User: An arginine stands on a strand of this target, amid hydrophobic side chains and near acidic loops. The target is a TRAM domain-containing protein from Candidatus Minimicrobia vallesae, possibly a single domain of it.

Target sequence: MNKVAQVDGVKVLNINELAKSLRMSYLPGDELDLELSQKGQDSHQAVGYLKDGTMVVVENAKRYIGQTKKIEIIRSLQTDAGKMMFAKLVG

Starting antibody Fv, numbered sequentially along each chain: VH: EVQLQQSGTVLARPGASVKMSCEASGYTFSTLFYHWVKQRPGQGLEWIGAIFRYYSTISYIQKFKGKAKLTAVTSTTSVYMELSSLTNEDSAVYYCTLLDPFELNTYWGQGTLVTVSA VL: EIVLTQSPVTLSVTPGDSVSLSCRASRDTGKELHWFQQTSHESPRLLIKYASKLQSGIPSRFSGSGSGTDFTLSINSVETEDFGMYFCQQDEPLPLTFGGGTKLEIK

This is the structural model for those sequences.
């Protein structure tokens, strides 16, 4: 079911890859590498963005702005203004 | 430990507006994320909306769009809620609460009593 | 909007009794369900987060269980300070919603 094949110049994605490319969805406990691109107004925080533009707020990460760091998702929050994610540094 | 201090009791006439405040003492990440909750006497808790102070995100439940207005001052830990076009149905205790997205701890203010009467 | 339905509405008990309070969600919330206590004329207090995670400073006689749509708050050997209102609450997605509450009262 999730298996697809490529045929002569037509790119065919498997269902899991397609779902991931259409929607960036992470659960609490998931780990990922994130580029920390700006500081939050709070002096302790840094902000990065997923490929779909989702804001990820990372606690105690100000000193790593400009770097890519491994983070653990603490929670995500769906609002009427969009999705936000909150994370901590791993290790 | 974070503590939330709310402004005092308000007596108001129908049709007026009231603006109440909530100020956090003590600092944590959770001071960035304020919720407002209404409780009429003998009734349950009703969420009004939230303001994410540093990220300029404001969310309201549909019932309170146009009734409540949330604002914040960037130079303080204070947030405000204004209720407009007051009626008797707006008489309630209004809580501010800080739901910490990282710790999931909840800090509650002491409540602001609003009484609307002619 | 997720609707939370609590039962019973009122629970009359004698100190020392053990009780269970129910919260049912209108759709699957995973474990994103929290329990609050509100005693007379005071602000609500968080007891349990994520269905079962007991908060610091809350007596161990309180416990929570459940996932999905059915959640339970249990109090083993009720003490006199436990009388009051108990609310379940969900906070993902917004709007944040509360159950109607269960009143725990002295028999």
């Amino acid at each position: 079911m999730n298996k697809v094949a490529q045929v002569d110049g037509v790119k065919v994605l498997n269902i899991n890859e397609l779902a991931k490319s259409l929607r960036m969805s992470y659960l609490p406990g998931d780990e990922l590498d994130l580029e920390l691109s700006q500081k939050g107004q709070d002096s302790h925080q840094a902000v990065g963005y997923l490929k779909d533009g989702t804001m990820v707020v990372v606690e105690n990460a100000k000193r790593y702005i400009g770097q890519t760091k491994k983070i653990e998702i603490i929670r995500s929050l769906q609002t009427d203004a969009g999705k936000m994610m909150f994370a901590k540094l791993v290790g | 430990e974070v503590q939330l201090q709310q402004s005092g009791t308000v007596l108001a006439r129908p049709g007026a507006s009231v603006k109440m405040s909530c100020e956090a003492s003590g600092y944590t990440f959770s001071t960035l994320f304020y919720h407002w909750v209404k409780q009429r006497p003998g009734q349950g808790l009703e969420w009004i909306g939230a303001i994410f102070r540093y990220y300029s995100t404001i969310s309201y439940i549909q019932k309170f769009k146009g009734k409540a207005k949330l604002t914040a001052v960037t130079s303080t830990t204070s947030v405000y809620m204004e209720l407009s076009s007051l009626t008797n149905e707006d008489s309630a205790v209004y809580y501010c609460t800080l739901l910490d997205p990282f710790e999931l701890n909840t800090y509650w203010g002491q409540g602001t009593l609003v009484t609307v009467s002619a | 909007e997720i609707v939370l339905t609590q039962s019973p509405v009122t629970l009359s008990v004698t100190p020392g009794d053990s009780v269970s309070l129910s919260c049912r969600a209108s759709r699957d919330t995973g474990k994103e369900l929290h329990w609050f206590q509100q005693t007379s004329h005071e602000s609500p207090r968080l007891l349990i987060k994520y269905a079962s995670k007991l908060q610091s400073g809350i007596p161990s006689r309180f416990s929570g269980s459940g996932s999905g749509t059915d959640f339970t708050l249990s109090i083993n050997s009720v003490e006199t300070e436990d009388f009051g209102m108990y609310f379940c609450q969900q906070d993902e997605p917004l709007p944040l919603t509360f159950g109607g509450g269960t009143k725990l009262e002295i028999k």

Model: Every structure here, and every gain or loss, is a computational estimate rather than a measurement. Each trial is compared with the parent sequence, the best design so far. The starting one has no reliable bound pose.

User: What do heavy phenylalanine 29 to glutamine and phenylalanine 102 to glutamine do?

Model: The pair ranks worse. Two aromatic rings give way to polar amides, but neither design docks convincingly, so contacts cannot explain the result.

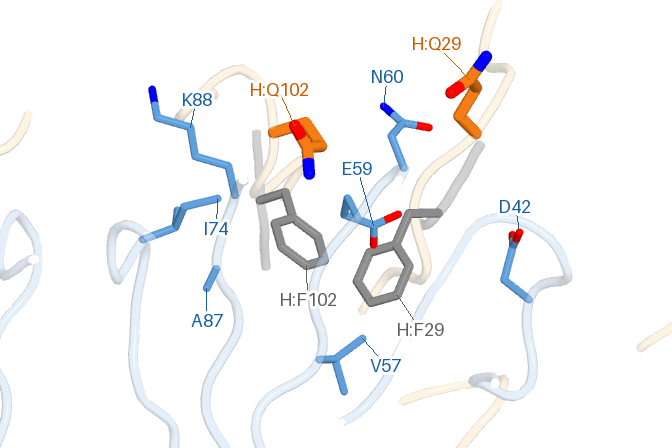
Heavy Gln29 and Gln102 near target Asp42, Val57 and Ile74, with old side chains gray, new ones orange and target residues blue. Each close-up shows one of several predicted models, with close polar atoms joined by dashes; only those that persist from model to model count as bonds in the text.

User: And heavy tyrosine 55 to glutamine, proline 101 to leucine and leucine 104 to proline?

Model: This trial underperforms in silico. Moving a proline could reshape CDR-H3, though there is still no dependable pose to inspect.

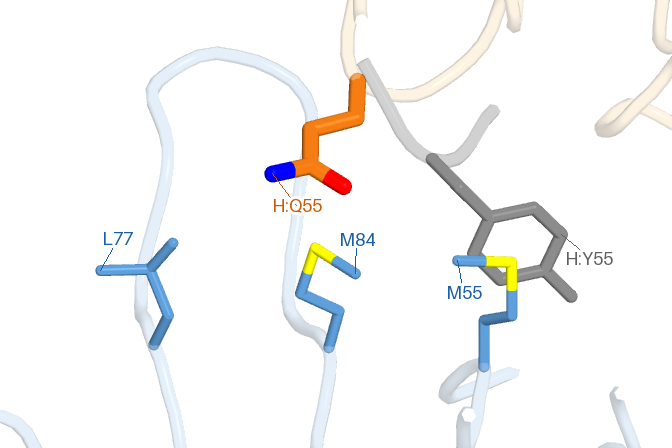
Heavy tyrosine 55 to glutamine near target Met55, Leu77 and Met84, with the old binder laid onto the new pose.

User: What about heavy isoleucine 58 to phenylalanine and phenylalanine 102 to serine, with light tyrosine 50 to arginine?

Model: They are predicted to weaken binding. The placement remains uncertain, and the parent sequence stays.

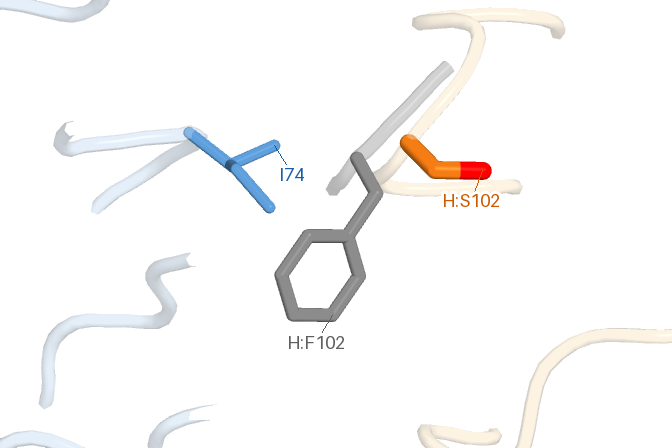
Heavy phenylalanine 102 to serine near target Ile74, with the old binder superimposed on the new pose.

User: How do heavy serine 59 to glutamine, light aspartate 91 to threonine and light proline 93 to glycine fare?

Model: They are predicted to strengthen binding, and all carry forward. A defined pose emerges. In CDR-H2, heavy Gln59 rests against target Asp80 and hydrogen-bonds to its backbone, plausibly helped by its longer reach. In CDR-L3, the backbone of light Thr91 bonds to target Arg75, while light Gly93 grazes target Leu77 and Gln78. No single mutation can take the credit.

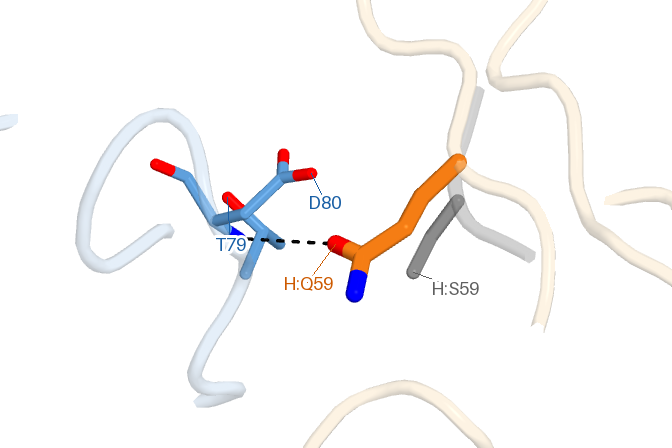
Heavy serine 59 to glutamine beside target Thr79 and Asp80.

User: Next, heavy phenylalanine 29 to histidine, with light glutamate 92 to arginine and leucine 96 to arginine?

Model: The variant ranks far worse and loses its defined pose. In the parent sequence, heavy Phe29 brushes target Asp42, Ser43 and Glu59, light Glu92 pairs backbones with target Gln78, and light Leu96 skims target Leu77. Two added positive charges may be unwelcome near target Arg75.

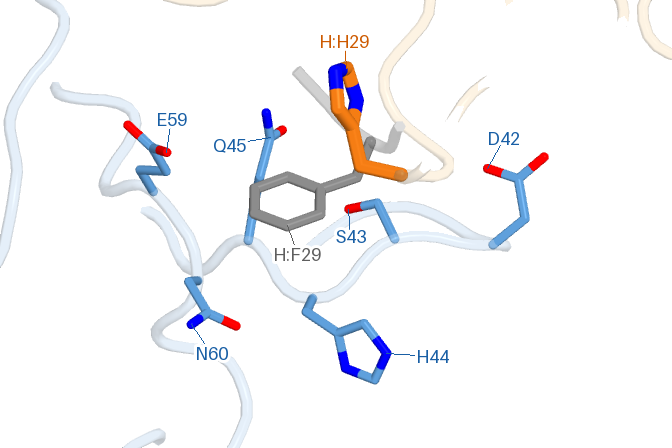
Heavy phenylalanine 29 to histidine near target Asp42, Ser43 and Glu59, with the variant laid onto the earlier pose.

User: What happens with heavy proline 101 to leucine and leucine 104 to phenylalanine, plus light tyrosine 50 to leucine?

Model: These are expected to reduce affinity. Heavy Leu101 adds target Arg75 and Leu77 to the proline's contact with target Phe86, heavy Phe104 presses more fully on Arg75, and heavy Lys65 gains a salt bridge to target Asp80. However, light position 50 loses its faint touch on Arg75, heavy Tyr55 leaves target Met55, heavy Phe102 leaves target Val57, and light Glu92 loses its backbone bond. Extra bulk in CDR-H3 may displace the surrounding loops.

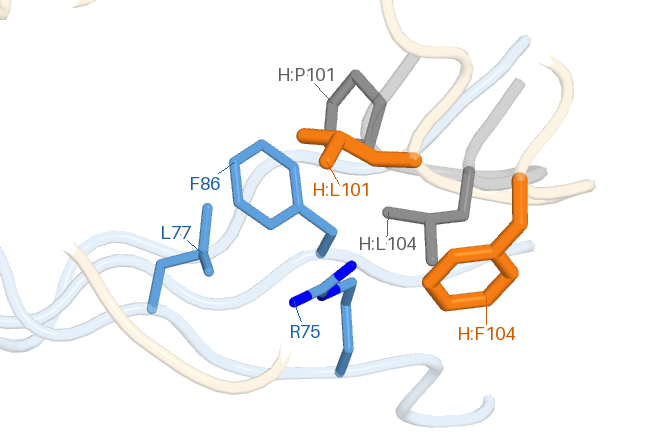
Heavy Leu101 and Phe104 with target Arg75, Leu77 and Phe86.

User: And heavy serine 30 to lysine, tyrosine 54 to glutamine and phenylalanine 102 to isoleucine?

Model: That design is predicted to bind more weakly, with no trustworthy pose. Heavy Ser30 only grazes target Gln45 in the parent sequence, but heavy Tyr54 packs and hydrogen-bonds with target Asp42, and heavy Phe102 covers target Gln45, Val57, Glu59, Ile74 and Phe86. Isoleucine, though hydrophobic, may not span that patch.

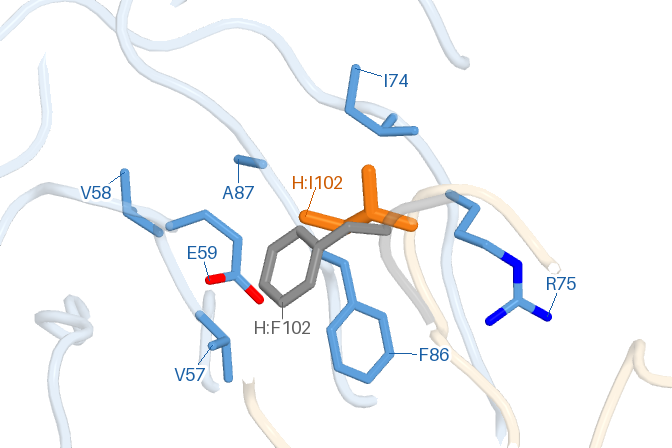
Heavy phenylalanine 102 to isoleucine among target Val57, Glu59, Ile74 and Phe86.

User: What about heavy tyrosine 54 to phenylalanine with light glutamate 32 to tyrosine?

Model: The pair outperforms in silico and enters the parent sequence. Heavy Phe54 gives up the hydrogen bond to target Asp42 but packs against it and target Gln41. In CDR-L1, light Tyr32 trades a salt bridge with target Arg75 for packing on it and a hydrogen bond to the backbone of target Ser76. Heavy Pro101 now also leans on Arg75 and light Tyr50 bonds to it, although heavy Tyr55 leaves target Met84. Enclosing the arginine may be worth more than the lost charge pair.

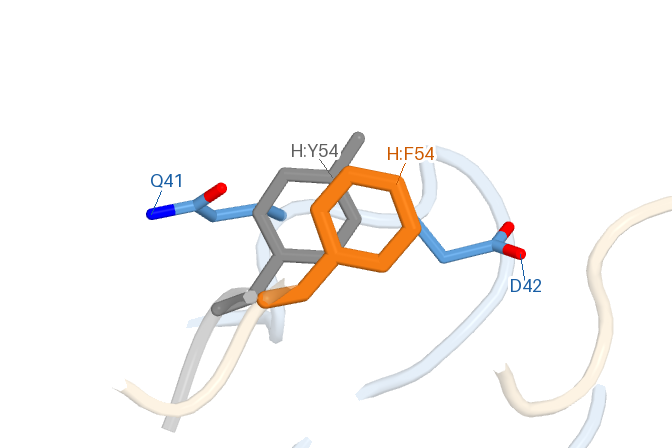
Heavy tyrosine 54 to phenylalanine beside target Gln41 and Asp42.

User: How about heavy tyrosine 55 to leucine, glutamine 59 to serine and phenylalanine 102 to serine?

Model: Together they are predicted to weaken binding greatly, leaving no reliable pose. In the parent sequence, heavy Tyr55 lies on target Gly40, Met55 and Val57 and bonds to target Gln45, heavy Gln59 holds target Asp80, and heavy Phe102 covers its hydrophobic patch. Shrinking all three probably removes too much support.

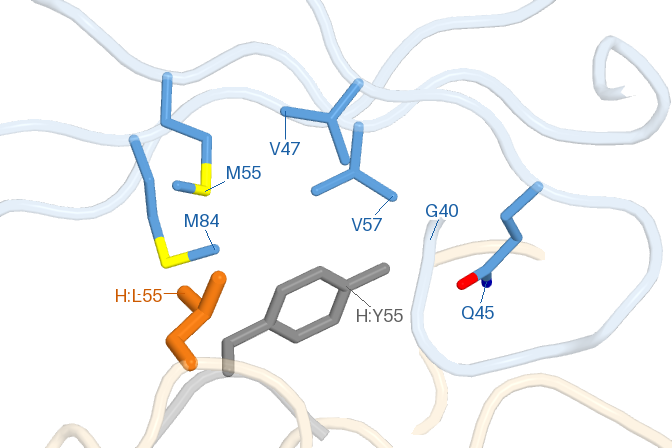
Heavy tyrosine 55 to leucine near target Gln45, Met55 and Val57.

User: And heavy phenylalanine 29 to tyrosine and phenylalanine 102 to serine, with light leucine 94 to isoleucine?

Model: This trial ranks far worse, again without a settled pose. Heavy Phe29 only skirts target Asp42, His44 and Gln45 beforehand, while light Leu94 packs on target Leu77 and Thr79 and pairs backbones with target Gln78. Losing the heavy Phe102 ring is a likely cause, but it is not isolated.

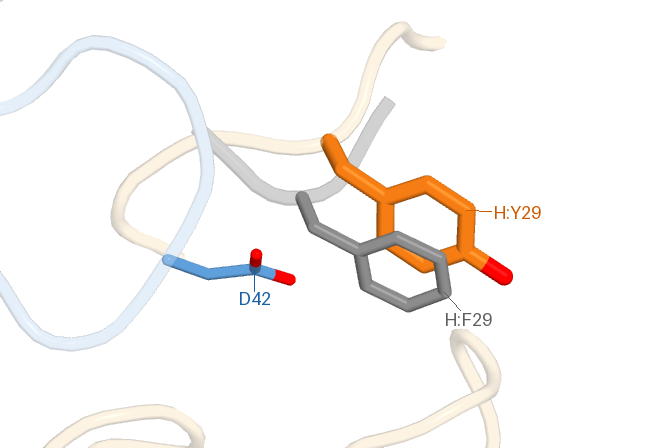
Heavy phenylalanine 29 to tyrosine near target Asp42.

User: What if heavy phenylalanine 29 to tyrosine comes with light glutamate 92 to leucine and glycine 93 to threonine?

Model: That combination is expected to enhance affinity, and all three are kept. In CDR-H1, heavy Tyr29 turns glancing contacts into packing on target His44 and Asn60, with a hydrogen bond to the latter. Light Thr93 packs on target Gln78 and bonds to its backbone, where glycine scarcely touches. Light Leu92 retains its backbone pairing with Gln78, which evidently needs no glutamate. Heavy Phe54 lets go of target Gln41.

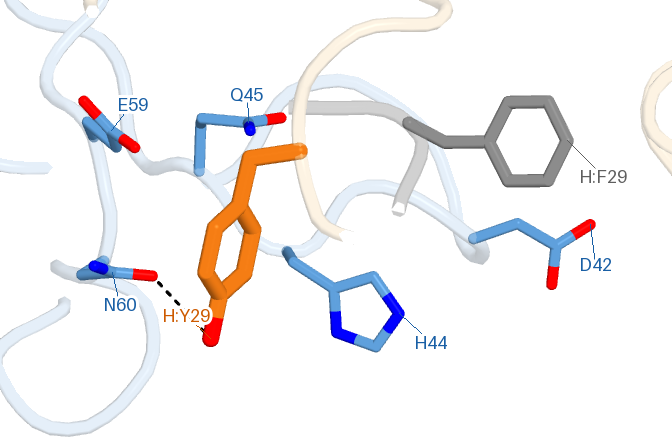
Heavy phenylalanine 29 to tyrosine with target His44 and Asn60.

User: What do heavy glutamine 59 to tyrosine and phenylalanine 102 to tryptophan give?

Model: They underperform in silico. Heavy Tyr59 still packs on target Asp80 but loses the hydrogen bond to its backbone. Heavy Trp102 bonds to the backbone of target Ala87 yet stops packing on it and on target Ile74, and light Tyr32 loses its bond to target Ser76. The larger side chains seem to fit less well.

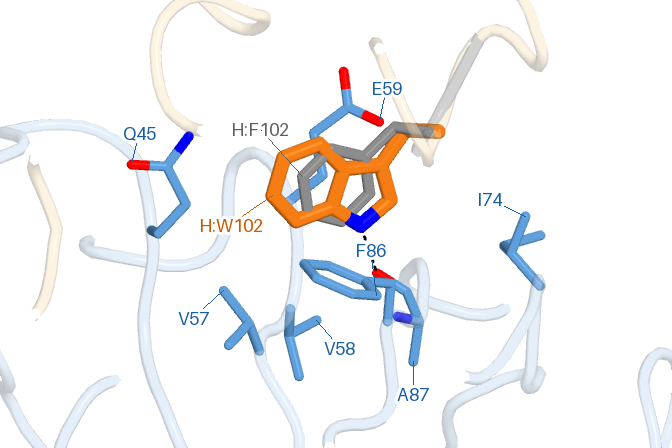
Heavy phenylalanine 102 to tryptophan among target Val57, Ile74, Phe86 and Ala87.

User: And heavy threonine 31 to valine and phenylalanine 33 to isoleucine, with light threonine 91 to aspartate?

Model: This design is predicted to bind more tightly and becomes the parent sequence. Light Asp91, the starting residue restored, keeps the backbone bond to target Arg75 and turns threonine's other hydrogen bond into a salt bridge. Heavy position 33 shifts from target Leu77 to Phe86, heavy position 31 makes no lasting contact either way, and heavy Tyr29 loses its bond to target Asn60. The charge pair plausibly helps, though aspartate is also present in the early designs that lack a clear pose.

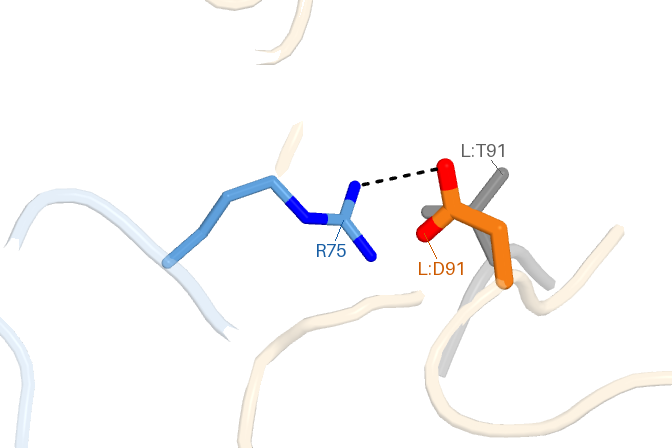
Light threonine 91 to aspartate beside target Arg75.

User: What about heavy tyrosine 29 to phenylalanine, phenylalanine 52 to tryptophan and leucine 104 to tryptophan?

Model: They are expected to reduce affinity sharply. Heavy position 29 loses target His44. Heavy Trp52 keeps target Met84 but loses Leu77 and Thr79, and heavy Trp104 keeps target Arg75 but loses Ile74. Heavy Tyr55 and Phe102 also slip off target Val57 and Gln45 respectively, while light Tyr32 picks up target Pro28. The tryptophans may be too bulky to sit flush.

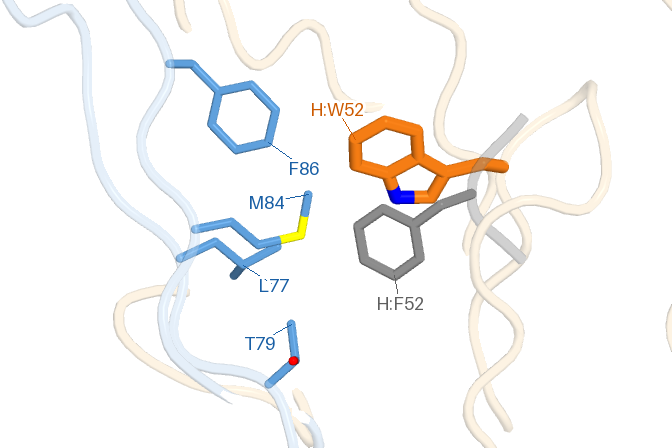
Heavy phenylalanine 52 to tryptophan near target Leu77, Thr79 and Met84.

User: And heavy phenylalanine 102 to serine with light leucine 94 to isoleucine?

Model: The pair ranks worse. Light Ile94 keeps the leucine's contacts, whereas heavy Ser102 merely brushes target Glu59 and Ile74 and abandons Gln45, Val57 and Phe86. That points to the missing ring, consistent with every other trial that replaces it.

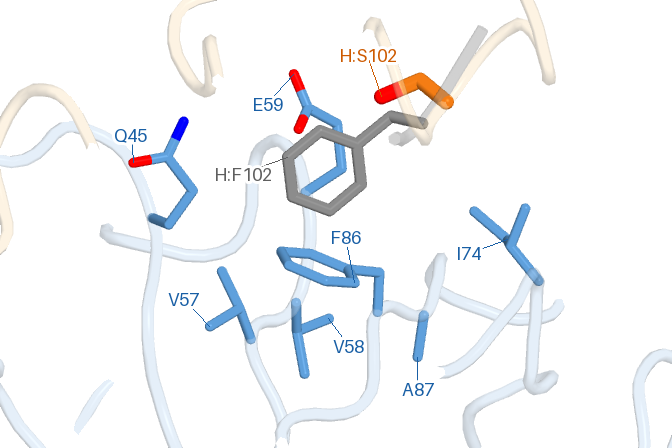
Heavy phenylalanine 102 to serine among target Val57, Glu59, Ile74 and Phe86.

User: Which design is best overall, and what does this target want?

Model: The best is the parent sequence formed when light Asp91 returns. It ranks far better than the start, with a confidently predicted interface.

Final sequence: VH: EVQLQQSGTVLARPGASVKMSCEASGYTYSVLIYHWVKQRPGQGLEWIGAIFRFYSTIQYIQKFKGKAKLTAVTSTTSVYMELSSLTNEDSAVYYCTLLDPFELNTYWGQGTLVTVSA VL: EIVLTQSPVTLSVTPGDSVSLSCRASRDTGKYLHWFQQTSHESPRLLIKYASKLQSGIPSRFSGSGSGTDFTLSINSVETEDFGMYFCQQDLTLPLTFGGGTKLEIK

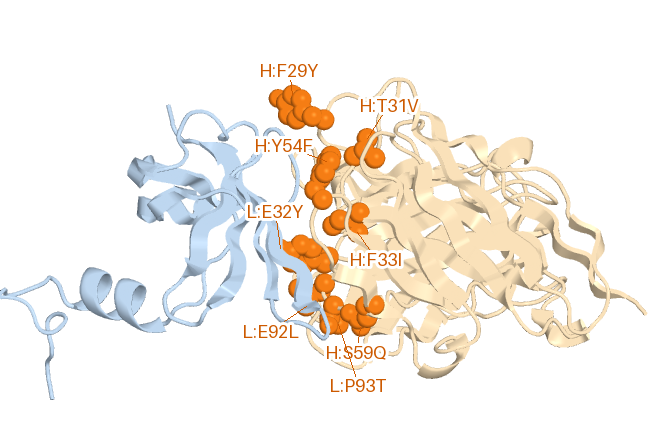
The final complex, with the target pale blue, the binder pale orange and side chains that differ from the start as orange spheres.

The predictions favor surrounding target Arg75 with an acid at light 91, tyrosines at light 32 and 50, and compact heavy Pro101 and Leu104. They favor phenylalanine at heavy 102 over target Val57, Ile74 and Phe86, with aliphatic heavy Leu32 and Ile33 also meeting Phe86, and phenylalanine at heavy 52 over target Leu77, Thr79 and Met84. Light 92 and 94 pair backbones with target Gln78 while light Thr93 packs against it. At the edges, heavy Gln59 bonds to target Asp80, and aromatic heavy 29, 54 and 55 rest on target His44, Ser43 and Val57 respectively.

They disfavor replacing heavy Phe102, enlarging heavy 52, 101 or 104, and putting arginines into CDR-L3. Because these mutations all come in groups, each preference remains an inference.